# Editing an antibody Fv against a Ceratobasidiaceae BTB domain-containing protein

Target (residues written without a prefix): MPETYTIIIRGEKFVLSQAQVEYDSPNYFTACFLGEFTESQSRALELSRDPELFKIVLDYLSGYEVLPLHKSAIPKRMSSQAALRNLLADAEFYQLDELIDQVNSAIEEQTSVKPPYLSPYVLLCMV

Starting Fv (H: for heavy, L: for light, each chain numbered sequentially): VH: QVQLVQSGAEVKKPGASVKVSCKASGYTFTRDNINWVRQAPGQGLEWMGNIFVVINNPNYNEKFKNRVTMTRDTSTSTVYMELSSLRSEDTAVYYCARRTNKGFDYWGQGTLVTVSS VL: DIVMTQSPDSLAVSLGERATINCKSSQSLLSSFNGRNRLTWYQQKPGQPPKLLIYWASNRASGVPDRFSGSGSGTDFTLTISSLQAEDVAVYYCQNDSSLSGTFGGGTKVEIK

Predicted starting complex, target first:
């Protein structure tokens, strides 16, 4: 049977497969679930993060493109700017290195004026 | 600038312990996955273990599991590796390194530990 | 644990010539989760810590010259230095990056002939 791991965020349950845990590894989930010592026994975590943002994280761990954020993916209580910054905070907490890079790029794109001849400067800001 | 700065060289007798420090600067320490790798004279690289700093979660190579302890001090942005019951074959340069999903991207300068009678 | 085997143990190459280093793993390093080969190459010059050279089998790290390239998939990987220069004299290590522990190959010493 494939191993699965449970995340409880504000009472909402999410189930992660090993494929999802290892998609952008090593990360917070590999440390919590795949370590050799005491915490690996529980196979469950309780977190106080945001469950709507976690749905975005879960889609990312499933291999889907999650950026740029569509308006319907933004939690209703957040502006698009706040949603990106809060997603960045969660990506950093979960130590998802590739997602951090993607969210930083999206924040840069959102805050930049885009005259037609300056499109290449977005790519330069990434290096 | 990202830097990992290690404590200085140590000379120890067999049976003693050594504690090597690794201080991080130039970035947010609490998200780090700090790894320890040693290299005996003229030999290759040997992974000893890591610590995920934010959750204080060490993981050890089975070879060292009973003799190594990795800890952190977030107030000083420092990770420690302590190796006990030292033997002459523990003579090596000990490196700390930061691991990302792309590998070990930053390394400390190394700490020579010499174990001699 | 996955065993990483490098060959040759040492290699002497004329300045400007091609150097080829092989690395073999006892199990496939091709991740079924994201399709990446979790094989990393490091360069270590005398008296220095290792330096990240290639990640995911074929991606050059930042600042690594174009003469360095990585190839291979699954269990068999190659590091190529297309035109050896004096500053490339070093020991090169491959590493299994597919698990929490990072198992290194035994190293390949590259010298100028």
């Amino acid at each position: 049977m494939p191993e699965t791991y449970t995340i409880i965020i504000r009472g909402e349950k999410f189930v992660l497969s090993q494929a999802q845990v290892e998609y952008d590894s090593p990360n917070y989930f590999t440390a919590c679930f795949l370590g050799e010592f005491t915490e690996s026994q529980s196979r469950a975590l309780e977190l106080s993060r945001d469950p709507e943002l976690f749905k975005i994280v879960l889609d990312y761990l499933s291999g889907y493109e999650v950026l740029p954020l569509h308006k319907s993916a933004i939690p209703k209580r957040m502006s698009s700017q706040a949603a990106l910054r809060n997603l960045l905070a969660d990506a950093e907490f979960y130590q998802l290195d590739e997602l951090i890079d993607q969210v930083n790029s999206a924040i840069e794109e959102q805050t930049s004026v885009k005259p037609p001849y300056l499109s290449p400067y977005v790519l330069l800001c990434m290096v | 600038q990202v830097q990992l700065v290690q404590s200085g060289a140590e000379v120890k007798k067999p049976g003693a312990s050594v504690k090597v420090s690794c201080k991080a600067s130039g970035y947010t320490f609490t998200r780090d996955n700090i790894n320890w790798v040693r290299q005996a004279p003229g030999q290759g690289l040997e992974w000893m273990g890591n610590i995920f700093v934010v959750i204080n979660n060490p993981n050890y190579n089975e070879k060292f599991k009973n003799r190594v302890t990795m800890t952190r001090d977030t107030s000083t942005s420092t990770v420690y590796m302590e190796l006990s019951s030292l033997r002459s074959e523990d003579t090596a340069v000990y490196y700390c390194a930061r691991r990302t999903n792309k590998g070990f991207d930053y390394w400390g300068q190394g700490t020579l530990v010499t174990v001699s009678s | 644990d996955i065993v990483m085997t490098q060959s040759p143990d040492s290699l002497a190459v004329s300045l400007g010539e091609r150097a080829t280093i092989n690395c073999k793993s006892s199990q496939s390093l091709l991740s079924s989760f994201n399709g990446r080969n979790r094989l990393t190459w490091y360069q270590q010059k005398p008296g220095q810590p290792p330096k990240l050279l290639i990640y995911w089998a074929s991606n050059r790290a930042s600042g690594v010259p174009d003469r360095f390239s990585g190839s291979g998939s699954g269990t068999d990987f190659t590091l190529t230095i297309s035109s050896l220069q004096a500053e490339d004299v070093a020991v090169y290590y491959c590493q299994n990056d597919s698990s929490l522990s990072g198992t290194f190959g035994g190293g390949t010493k590259v010298e100028i002939k």

All structures and changes in binding here come from computation, not experiment.

## CDR-H1 and the light-chain loops

Do R to G at position H:31 and W to K at position L:56 together loosen the binder's hold? Yes, the predicted hold is weaker, so the parent sequence, the best so far, stays. In CDR-H1, H:R31 forms a salt bridge with E92 and a backbone hydrogen bond to Q95, whereas glycine only grazes F93 and Q95. In CDR-L2, lysine replaces a faint contact with E98 by a salt bridge with D101. The pose also shifts, and neither edit can be blamed alone.

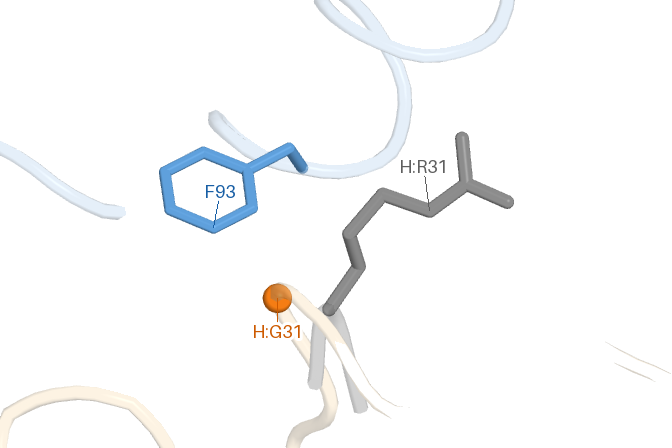
R to G at H:31 near F93, with the old binder overlaid on the new pose, the old side chain gray, the new orange and the target blue. Here and below, any dashes link polar atoms that lie close in one sampled model; a bond that most other predictions lack is treated as absent in the text.

Does F to Y at position L:33 raise affinity? No, predicted affinity is about the same, and the edit is dropped. This CDR-L1 ring rests against Q18, A19 and E22 in a target helix. Tyrosine keeps the latter two contacts, and its hydroxyl finds no steady hydrogen bond.

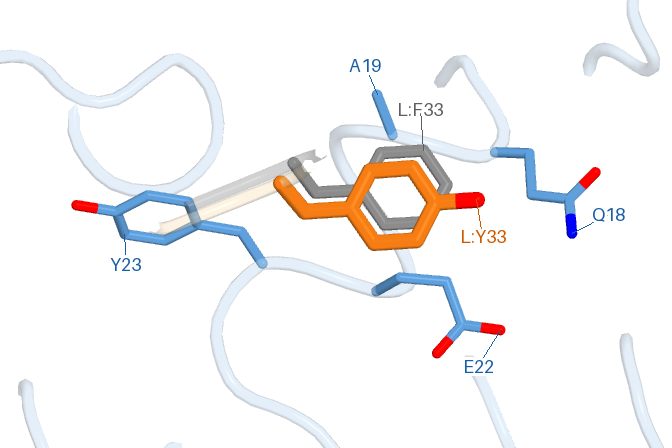
F to Y at L:33, with Q18, A19, E22 and Y23.

How does S to A at position L:98 compare with the parent sequence? It matches closely in predicted affinity and is not kept. Neither residue at this CDR-L3 position makes lasting contact with the target, so the hydroxyl probably has little to offer.

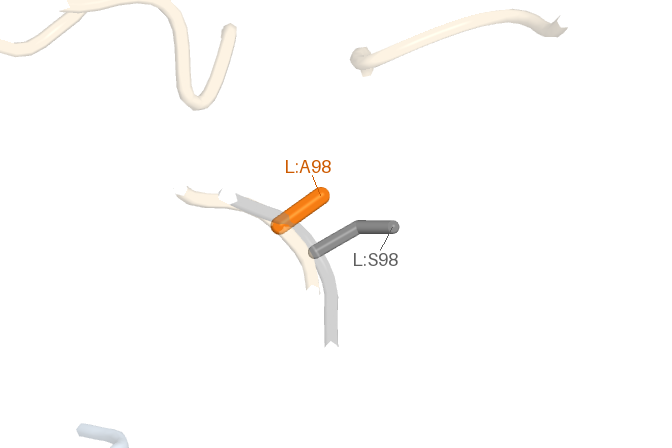
S to A at L:98, with no target residue close enough to draw.

Which way, if any, does N to G at position L:34 move binding? Predicted binding stays put, as does the parent sequence. L:N34, in CDR-L1, lies against Y23 and hydrogen-bonds to its backbone, and glycine does neither. Heavy-chain contacts rearrange, with H:R31 trading E92 for D97, which may offset the loss.

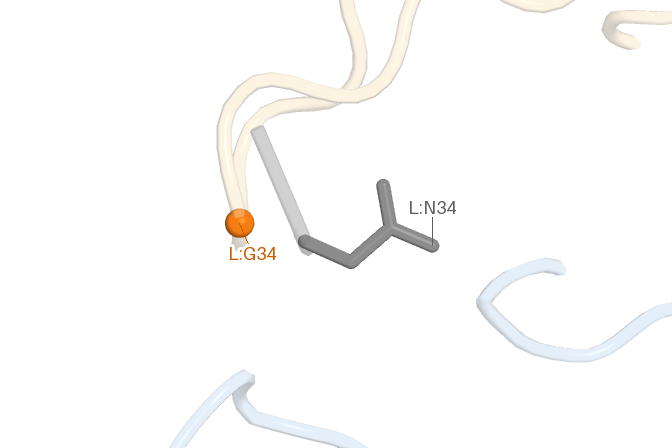
N to G at L:34, with the old binder overlaid on the new pose and no target residue in range.

Would you expect N to P at position L:34 to destabilise the complex? No, modelled stability barely changes, and the asparagine stays. Proline cannot donate the hydrogen bond but still touches Y23, while L:F33 moves from Q18 and E22 to Y23 and S62. Together with the glycine design, this suggests the bond is dispensable.

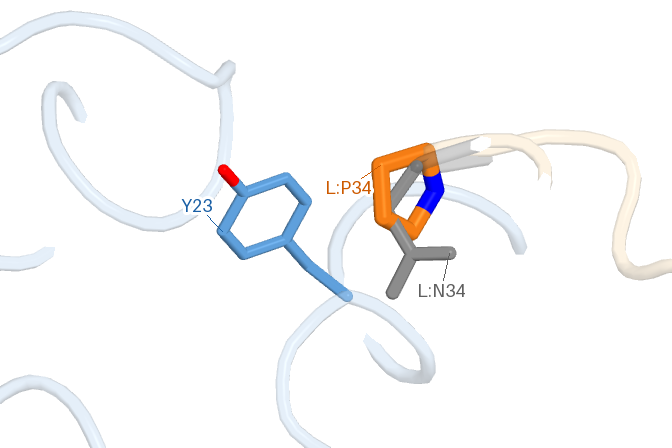
N to P at L:34, with Y23.

Does R to S at position L:38 reduce the binder's hold? Yes, the computed hold is reduced, and the edit is rejected. This CDR-L1 arginine hydrogen-bonds to the backbone of S25 in a target loop. Serine makes no steady contact, probably because it is too short, and a new contact between L:L100 and L34 does not compensate.

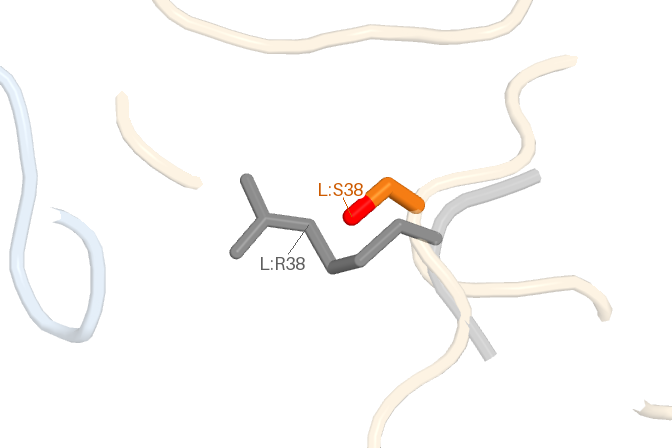
S replacing R at L:38, with the old binder overlaid on the new pose and no target residue in range.

## Around P26 and the A19 helix

Is N to H at position H:33 an affinity-raising edit? No, predicted affinity hardly moves, so the parent sequence stands. The asparagine in CDR-H1 only brushes P26, while the histidine ring sits against it. However, H:R31 loses its bonds to E92 and Q95, so gain and loss may cancel.

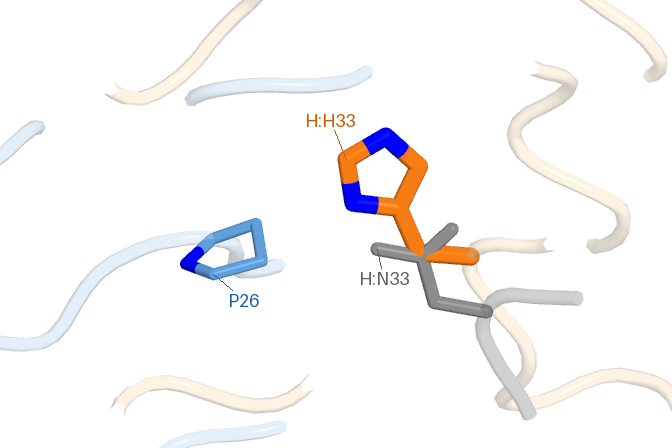
N to H at H:33, with P26.

How does S to N at position L:31 measure up to the parent sequence? It comes out ahead in predicted affinity and becomes the new parent sequence. The serine in CDR-L1 has no steady contact, but asparagine touches A19 and hydrogen-bonds to its backbone. The longer amide side chain plausibly supplies the missing reach. Heavy-chain contacts change too: H:R31 pairs with D97 and H:N33 settles on P26, while hydrogen bonds to Q95, E36 and D97 are lost.

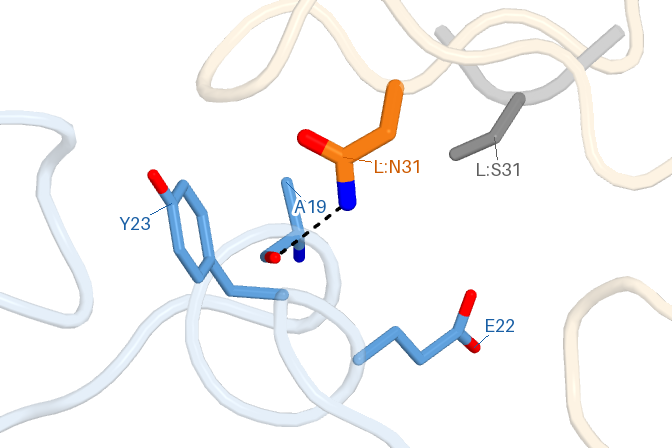
S to N at L:31, with A19, E22 and Y23.

## CDR-H2 and the patch around D97

In what direction do R to K at position H:31 and F to A at position H:52 move binding? Upward, by prediction, and both edits are carried forward. Lysine keeps the arginine's contact with Q95 but loses the salt bridge with D97. In CDR-H2, phenylalanine covers P26, T30 and A31, whereas alanine touches only A31. These losses do not explain the gain, and this design alone cannot separate the edits.

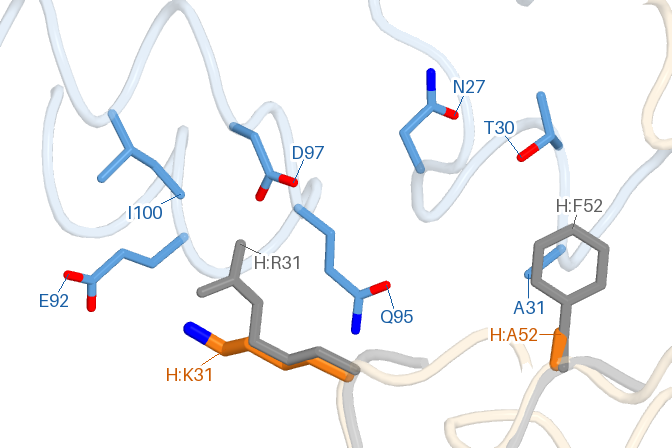
R to K at H:31 and F to A at H:52, with N27, T30, A31, E92, Q95, D97 and I100.

Is N to S at position H:57 likely to destabilise the complex? No, computed stability is much the same, and the edit is not adopted. This CDR-H2 asparagine hydrogen-bonds to the backbones of A31 and E36 and lies against G35 and F37. Serine keeps the bond to A31 and nestles against that residue, which seems to suffice.

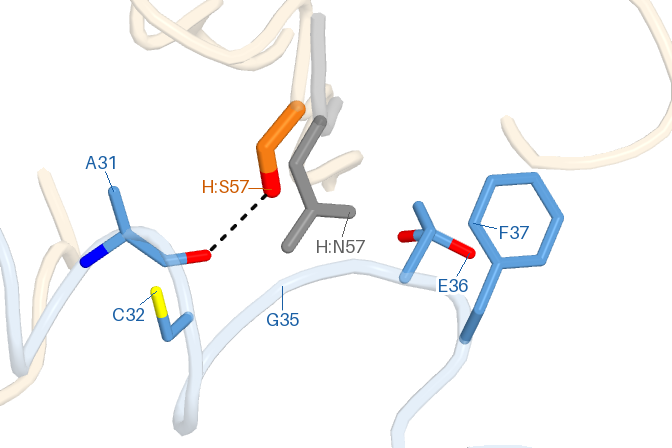
N to S at H:57, with A31, C32, G35, E36 and F37.

Does N to F at position H:56 weaken the hold? No, the predicted hold is essentially unaffected, and the parent sequence remains. Asparagine at this CDR-H2 position scarcely reaches F37, while phenylalanine rests against it, and H:N101 gains a hydrogen bond to D24. The added contacts bring no clear benefit.

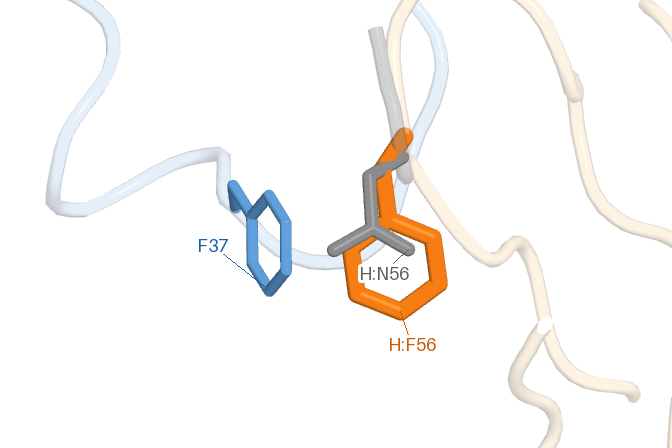
N to F at H:56, with F37.

Does K to R at position H:31 increase affinity? Yes, predicted affinity improves, making this the parent sequence. Lysine only leans on Q95, whereas arginine restores the salt bridge with D97, perhaps through its longer reach and broader charged group. The backbone of H:T30 also bonds to Q95, although H:D32 now sits near the like-charged D97. With arginine back, this design differs from the one that introduced L:N31 only by H:A52, so the alanine is beneficial in its own right.

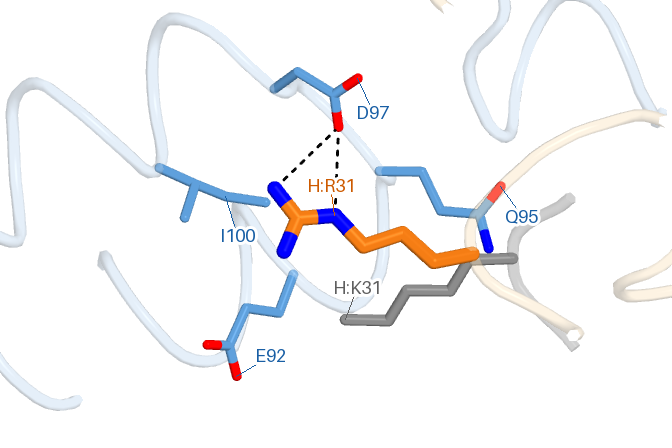
K to R at H:31, with E92, Q95, D97 and I100.

## Contacts with E98 and the loops at S25 and E36

How does a design with R to S at position L:36 and R to Q at position L:38 compare with the parent sequence? It falls far short in predicted affinity and is discarded. In CDR-L1, L:R36 forms a salt bridge with E98, and L:R38 bonds to the S25 backbone. Neither replacement keeps a steady contact. Both serine and glutamine thus miss S25, suggesting that arginine's reach matters, but the share due to L:36 is unknown.

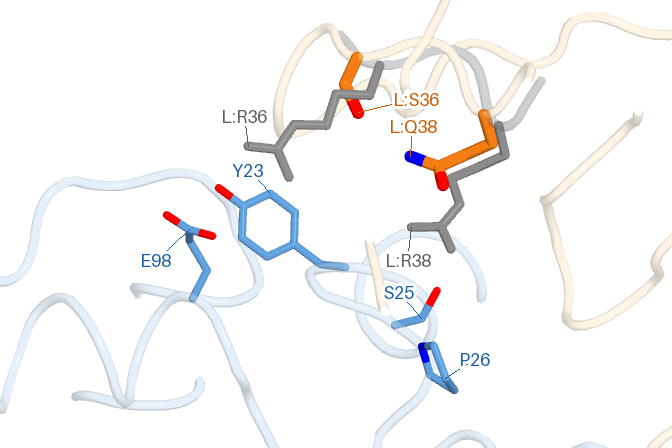
R to Q at L:38 and R to S at L:36, with Y23, S25, P26 and E98.

Which way does N to T at position H:57 shift binding? Sharply downward in the prediction, so the asparagine stays. In this parent sequence it hydrogen-bonds to the backbones of A31, E36 and F37, while threonine only touches F37. H:A52 also loses A31, and H:P58 and H:Y60 lose E36. Since serine was tolerated earlier, threonine's extra methyl branch may fit poorly against this loop.

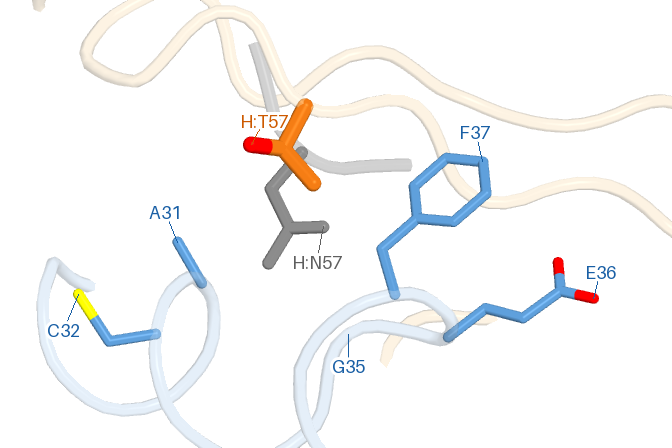
N to T at H:57, with A31, C32, G35, E36 and F37.

## What this target wants

The best design carries S to N at position L:31 and F to A at position H:52, and its predicted binding is far better than at the start.

Its sequence is: VH: QVQLVQSGAEVKKPGASVKVSCKASGYTFTRDNINWVRQAPGQGLEWMGNIAVVINNPNYNEKFKNRVTMTRDTSTSTVYMELSSLRSEDTAVYYCARRTNKGFDYWGQGTLVTVSS VL: DIVMTQSPDSLAVSLGERATINCKSSQSLLNSFNGRNRLTWYQQKPGQPPKLLIYWASNRASGVPDRFSGSGSGTDFTLTISSLQAEDVAVYYCQNDSSLSGTFGGGTKVEIK

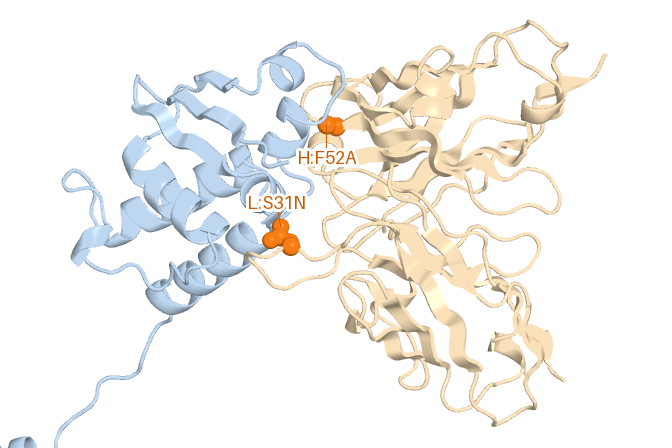
The whole final complex, with the target pale blue, the binder pale orange and side chains that differ from the start as orange spheres.

The predictions favor side chains that hydrogen-bond to the target's backbone: asparagine at L:31 for A19, arginine at L:38 for S25, and asparagine at H:57 for A31, E36 and F37, where serine also serves. They favor arginine over lysine at H:31, facing D97, and small alanine over phenylalanine at H:52, against A31. L:R36, paired with E98, is worth keeping, though it is never tested alone.

The edits tried at L:33, L:34, L:98, H:33 and H:56 make little predicted difference, even when they add ring contacts. The predictions argue against threonine at H:57, shortening L:R38, and combining glycine at H:31 with lysine at L:56.